The target is small ribosomal subunit protein uS8 from Candidatus Purcelliella pentastirinorum.

Target sequence: MLIMSLHDPISDMLVSINNGQKSNKTLIFVPNSNIKRNILLVLKNEGYIIDFEPNGYFIKIFLKYFNNKSVIEYIKRVSSPGLRVYKPSNQLPKVLSGLGIAIVSTSQGIMTDKDARKRRIGGEIICYIA

Starting binder sequence: SPAEKKFKAEQMLIAVFNNVDLTDKEIDKAIKGFEKVKDEKELMKLMKKVLSEENYQKAKEVLAQ

Here is the predicted structure of the unmutated complex.
């Protein structure tokens, strides 16, 4: 928590998801924000979480498991407030040779590396998910 | 400021939600009641009102860390 107090709310959410999965929780809560909702929408559409429900001050995140193991196996925060990481479309990384995703913040919204490549746009690499 | 006090209370309630095994009913009541909470003191009153005694004590322990 103290390291996260450098005010990286995205990293705080990713840590909460990881910790919740390690504890086999079905539901966790994080503070609500626009960027978090957009990231969670990508996670839901890619099948990494069951769902999320914004509620004013909170977001309920419904964690997903398969065969008693979390669907999300690996989370890495890439860009941070102190060191942003931007890549053009032709340099967007493939996570685990395409078995995972990079979540990219672009001028057209938050999307996967695959979608950003298809649109030929680059952006800030928020995190890797596998 | 009033917004900062509300935000702090929000963070406290989230810590409780994520670290105490509350029932669905307790969670729903806390979310509904949080709308009118303005600071930490009012949050503690809300939790004392809507949580079981056992879960209220667990919440206090979580927040003392």
């Amino acid at each position: 928590m103290l390291i996260m107090s450098l005010h990286d709310p995205i990293s705080d959410m990713l840590v909460s998801i990881n910790n919740g999965q390690k504890s086999n929780k079905t539901l966790i809560f994080v503070p609500n924000s626009n960027i978090k909702r957009n990231i969670l929408l990508v996670l839901k559409n890619e099948g990494y979480i069951i769902d999320f429900e914004p509620n004013g001050y909170f977001i309920k995140i419904f964690l997903k498991y398969f065969n008693n193991k979390s669907v999300i196996e690996y989370i890495k925060r890439v860009s941070s407030p102190g060191l942003r990481v931007y890549k053009p479309s032709n340099q967007l990384p493939k996570v685990l040779s395409g078995l995972g995703i990079a979540i990219v913040s672009t001028s057209q919204g938050i999307m996967t590396d695959k979608d950003a490549r298809k649109r030929r746009i680059g952006g800030e690499i928020i995190c890797y998910i596998a | 400021s009033p917004a900062e006090k509300k935000f702090k209370a929000e963070q406290m309630l989230i810590a409780v939600f994520n670290n105490v095994d509350l029932t669905d009913k307790e969670i729903d009541k806390a979310i509904k009641g949080f709308e009118k909470v303005k600071d930490e003191k009012e949050l503690m009153k809300l939790m004392k009102k809507v949580l079981s005694e056992e879960n209220y004590q667990k919440a206090k322990e979580v927040l003392a860390q």

Every structure and every effect on binding described here is predicted by computation, not measured.

The first mutant carries F34->I in helix 2 of the binder and is expected to bind about as well as the starting design, which remains the reference. F34 lies against the target's Y57 and F58, whereas isoleucine reaches only Y57. A fairly large aliphatic side chain apparently does enough here without the ring.

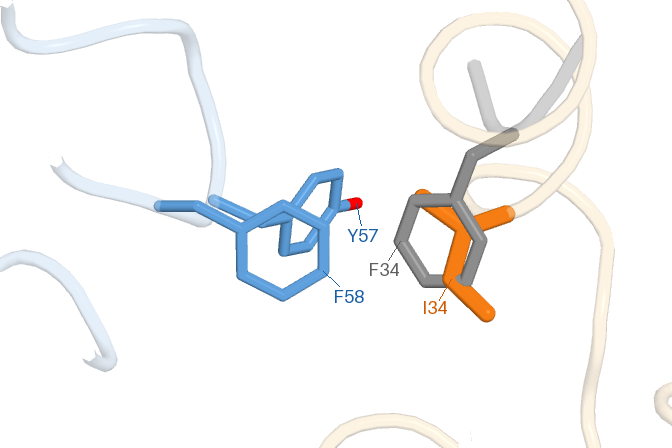
F34->I beside target Y57 and F58, with the old side chain in gray, the new one in orange and the target's residues in blue. Each close-up shows one of several predicted models, with close polar atoms joined by dashes; a bond that most other predictions lack is treated as absent in the text.

D28->G, also in helix 2, leaves predicted affinity essentially unchanged and is not kept. The aspartate only grazes the target's K60, and glycine makes no lasting contact. Although the two original charges are complementary, their pairing seems to contribute little.

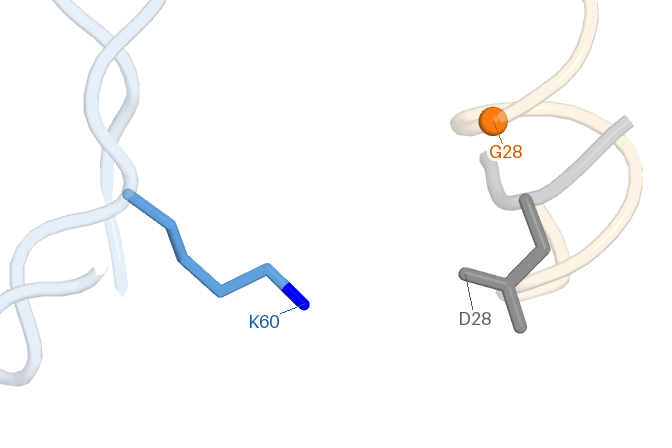
D28->G with target K60.

In helix 1, I14->D is expected to reduce affinity. I14 sits against the target's V30, P31 and F58, and with aspartate the binder has no reliably modelled placement. A likely reason is the cost of stripping water from a carboxylate among nonpolar side chains.

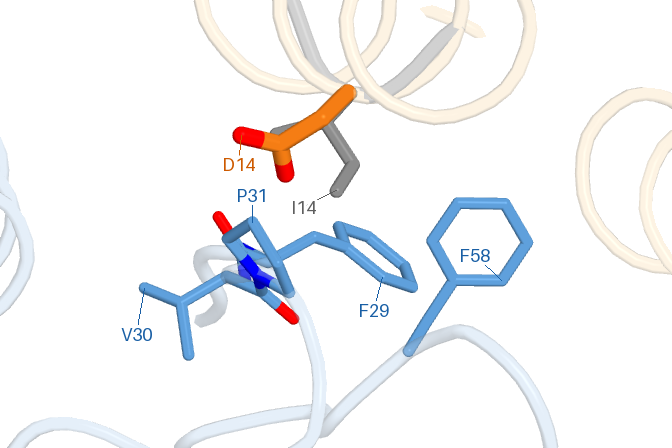
I14->D laid onto the reference pose, with target F29, V30, P31 and F58.

Lower affinity is also predicted for I14->W. Tryptophan is hydrophobic, yet the model cannot settle on a binding mode for it. Its indole may be too large for the space by the target's V30, P31 and F58, suggesting that this position needs the right size as well as nonpolar character. I14 stays.

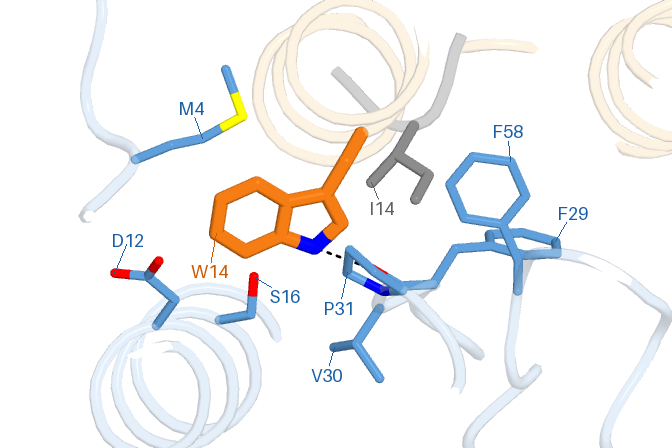
I14->W with target M4, D12, S16, F29, V30, P31 and F58.

F7->E, in helix 1, is expected to enhance affinity, and this mutant becomes the reference. F7 has no persistent contact with the target, while the glutamate brushes the target's H7. So faint a contact hardly explains the gain, though an exposed helix position may simply suit a polar residue better than an aromatic one.

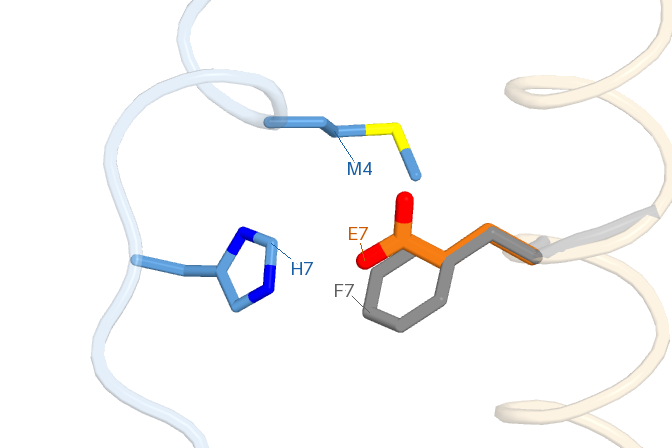
F7->E with target M4 and H7, the old binder laid onto the new pose.

The conservative substitution I31->L in helix 2 is predicted to reduce affinity and is dropped. In the reference, I31 rests against the target's N55 and F58; with leucine, the binder's position becomes uncertain. The two side chains have the same volume, so the difficulty may lie in where they branch.

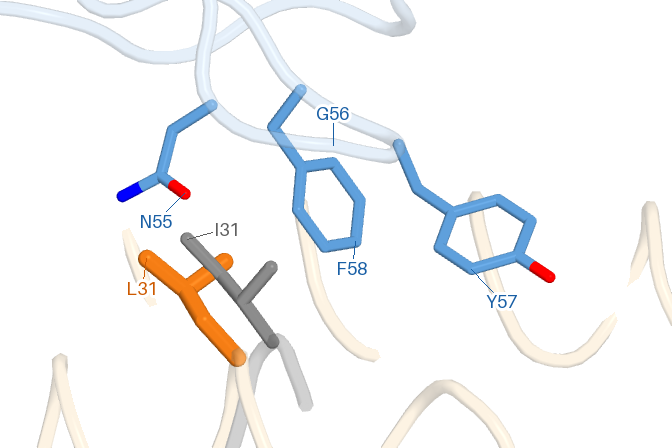
I31->L with target N55, G56, Y57 and F58.

With F17->W in helix 1, expected affinity falls sharply. F17 meets the target's F29 and F58 in an aromatic cluster, and the mutant yields no dependable model of the complex. The larger ring system probably cannot fit against these target phenylalanines.

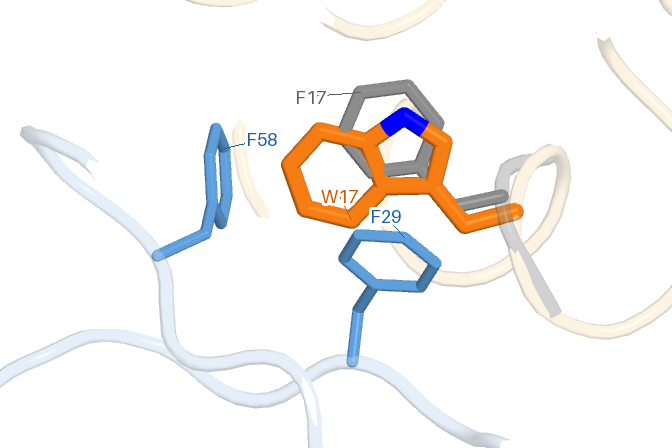
F17->W laid onto the reference pose, with target F29 and F58.

F17->K is likewise expected to reduce affinity greatly, and it too leaves the binding mode unresolved. Lysine has a hydrocarbon stem, but it would bring a charged amine to the target's F29 and F58, where burial is probably costly. The reference keeps F17.

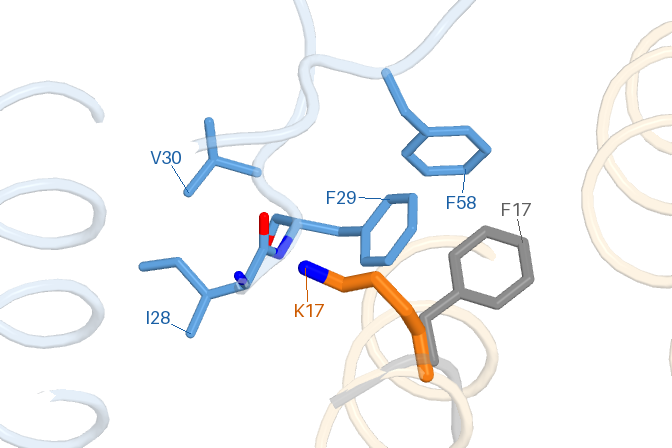
F17->K laid onto the reference pose, with target I28, F29, V30 and F58.

No appreciable change in affinity is predicted for E7->N, so E7 is retained. Asparagine gives up the glancing contact with the target's H7. Elsewhere, binder D28 gains a salt bridge to target K60, and binder N19 loses a hydrogen bond to target K25. The result fits the idea that position 7 benefits from polarity more than from a particular charge.

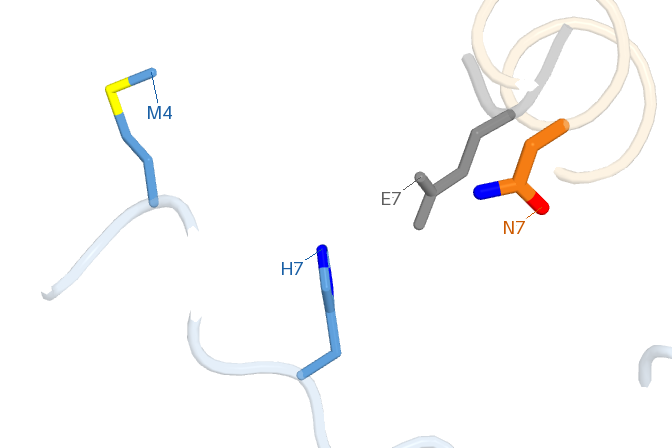
E7->N with target M4 and H7.

F34->V is expected to reduce affinity and is not adopted. Valine keeps the contact with the target's Y57 but misses F58. Other contacts also disappear: binder E10 with target P31, binder N18 with target I28, and the hydrogen bond from binder N19 to target K25. Isoleucine missed F58 too and was tolerated, so that loss alone is an unlikely cause. The smaller valine may support this end of the interface too poorly, letting helix 1 shift.

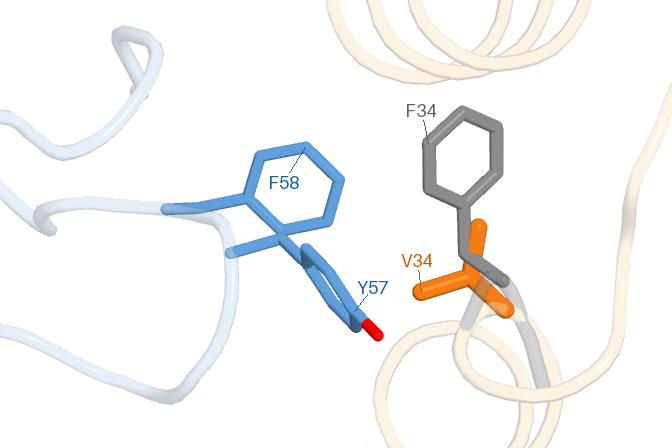
F34->V with target Y57 and F58.

A large loss of affinity is predicted for N18->I in helix 1. N18 makes a backbone hydrogen bond with the target's K25, touches I28, and hydrogen-bonds to the backbone of F29. Isoleucine gives no trustworthy placement on the target. Its side chain cannot replace the amide's bond to the strand backbone, which plausibly fixes the binder's register, so N18 stays.

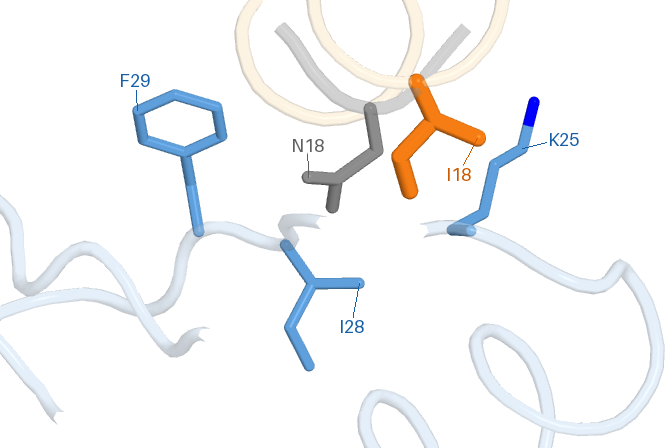
N18->I with target K25, I28 and F29.

The helix 1 mutant E10->F is expected to bind more weakly than the reference and is set aside. The glutamate lies along the target's P31 and F58, whereas the phenylalanine leaves the docking in doubt. These neighbours are nonpolar, so the ring's bulk and rigidity are likelier problems than its hydrophobicity.

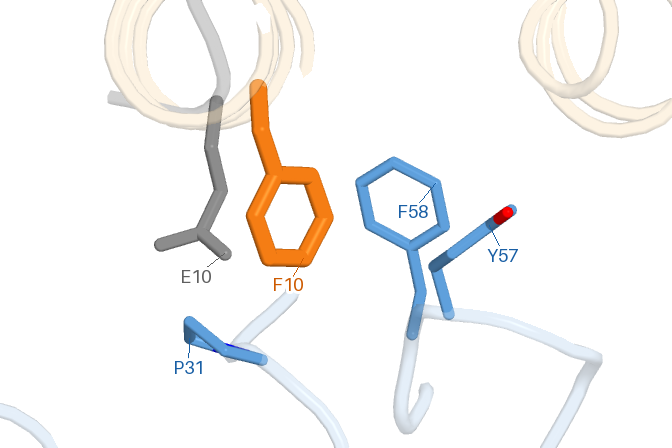
E10->F with target P31, Y57 and F58.

I31->M is predicted to enhance affinity and is carried forward in the new reference. Methionine preserves the contacts with the target's N55 and F58 and extends to K60. Long and unbranched, it can probably follow this surface in a way that neither isoleucine nor leucine can. The hydrogen bond between binder N19 and target K25 is lost, which suggests that it is dispensable.

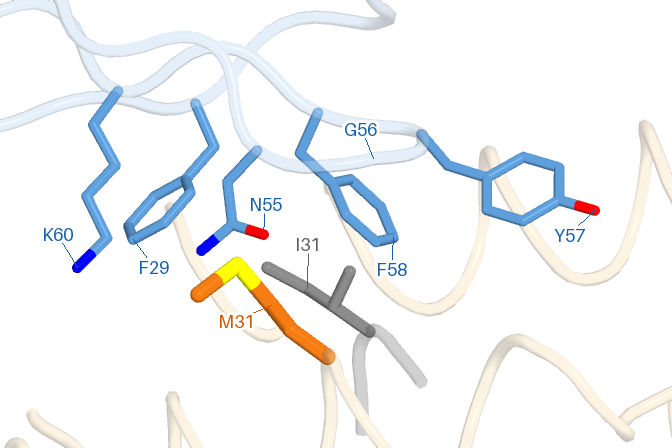
I31->M with target F29, N55, G56, Y57, F58 and K60.

Expected affinity rises with Q11->H in helix 1, and the reference takes on this substitution. Glutamine and histidine both only skim the target's P31, so the direct contact does not account for the difference. Binder I14, however, now also touches target F29, hinting that the helix may sit more snugly.

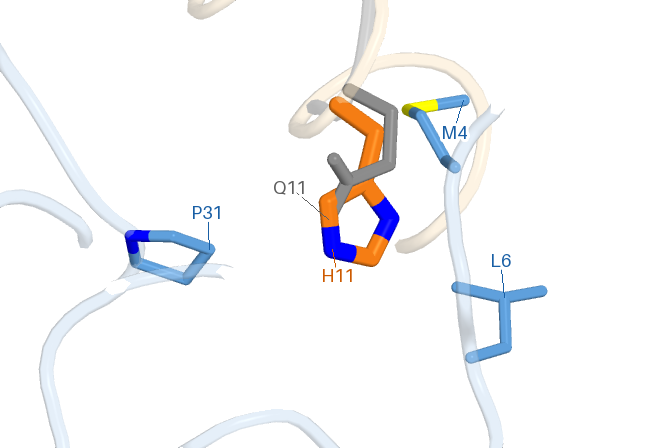
Q11->H with target M4, L6 and P31.

L13->Y, in the same helix, is expected to reduce affinity substantially and is discarded. L13 leans on the target's F58, and no convincing complex is modelled with tyrosine. The longer ring and its hydroxyl may crowd an area where several binder side chains already converge.

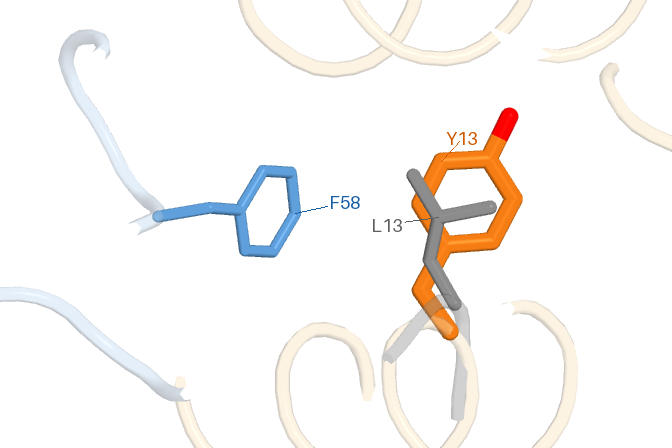
L13->Y with target F58.

For F17->S, the prediction is a steep drop in affinity, so F17 is again retained. The binder has no well-defined position once serine replaces the ring that meets the target's F29 and F58. Being small and polar, serine would presumably leave a gap beside both.

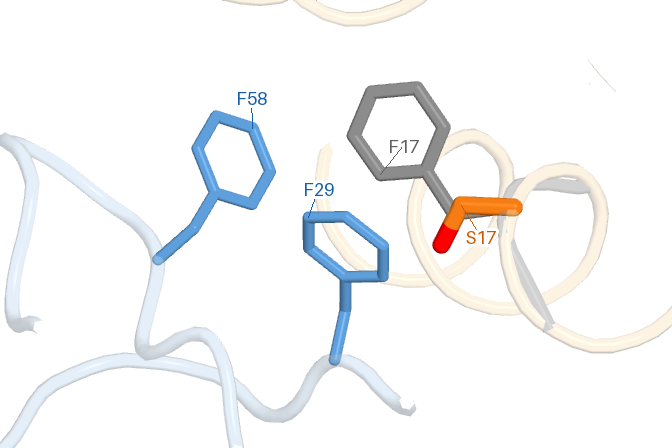
F17->S laid onto the reference pose, with target F29 and F58.

E10->L is expected to enhance affinity and joins the reference. By this stage the glutamate touches only the target's Y57, while leucine engages P31, Y57 and F58. Taken with the phenylalanine result on an earlier reference, this suggests that the site favors a nonpolar side chain of moderate size.

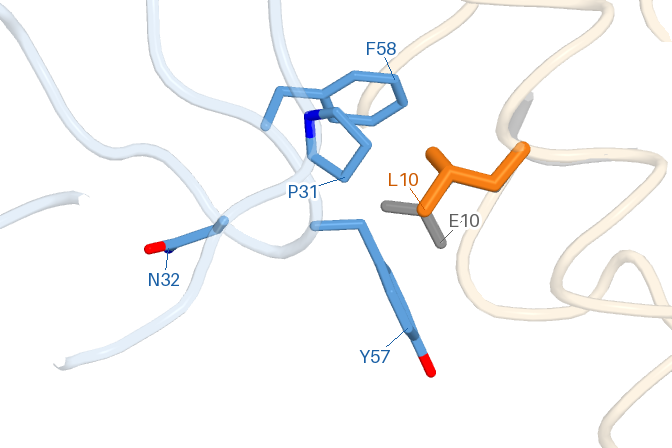
E10->L with target P31, N32, Y57 and F58.

F17->M is predicted to leave affinity about level, and the reference stands. Methionine maintains the contacts with the target's F29 and F58, and binder M31 additionally reaches F29. Position 17 therefore seems not to require aromaticity: methionine can fill the space without the bulk of tryptophan, the charge of lysine or the gap left by serine.

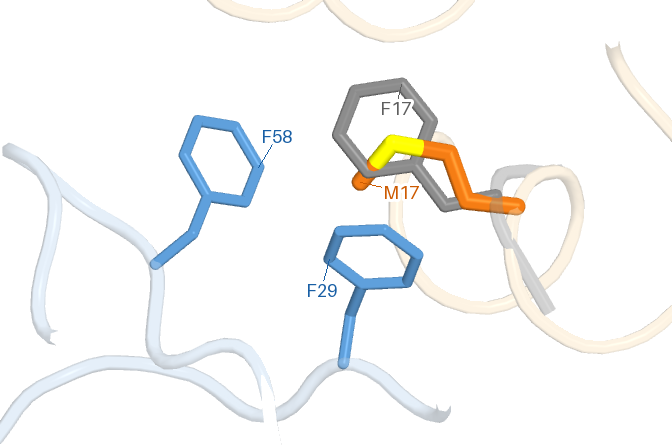
F17->M with target F29 and F58.

The best design overall combines F7->E, E10->L, Q11->H and I31->M. It is expected to bind far more strongly than the starting design, and its interface is modelled with confidence.

Final binder sequence: SPAEKKEKALHMLIAVFNNVDLTDKEIDKAMKGFEKVKDEKELMKLMKKVLSEENYQKAKEVLAQ

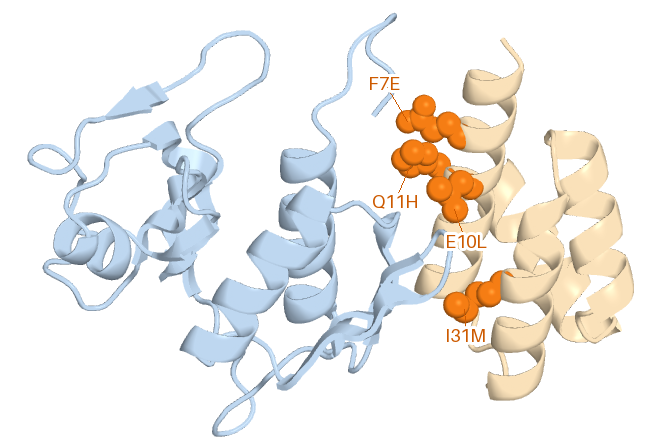
The whole final complex, with the target in pale blue, the binder in pale orange and the side chains that differ from the start as orange spheres.

The predictions favor a binder that covers the target's F29, V30, P31, Y57 and F58 with closely fitted nonpolar side chains. Target F58 is the hub, contacted by binder L10, L13, I14, F17, M31 and F34. In helix 1, the preferred residues are leucine at 10 and 13, isoleucine at 14, and phenylalanine or methionine at 17. Beside this patch, binder N18 supplies an amide that hydrogen-bonds to the backbone of target F29. In helix 2, position 31 does best with flexible methionine against target N55 and F58, and position 34 needs a sizeable hydrophobic residue, phenylalanine or isoleucine, against target Y57.

At the rim, the predictions favor a polar residue at binder position 7 and histidine at 11, for reasons the contacts leave largely unexplained. The polar pairings of binder D28 with target K60 and binder N19 with target K25 appear optional. Binder K6 and E35 also touch target Y57, and binder I27 touches target F29, but these positions are untested.

The changes to avoid in the binder are bulkier aromatics at 10, 13, 14 and 17, charge at 14 or 17, and side chains as small as serine at 17 or valine at 34. Leucine at 31 and isoleucine in place of N18 are also predicted to weaken binding.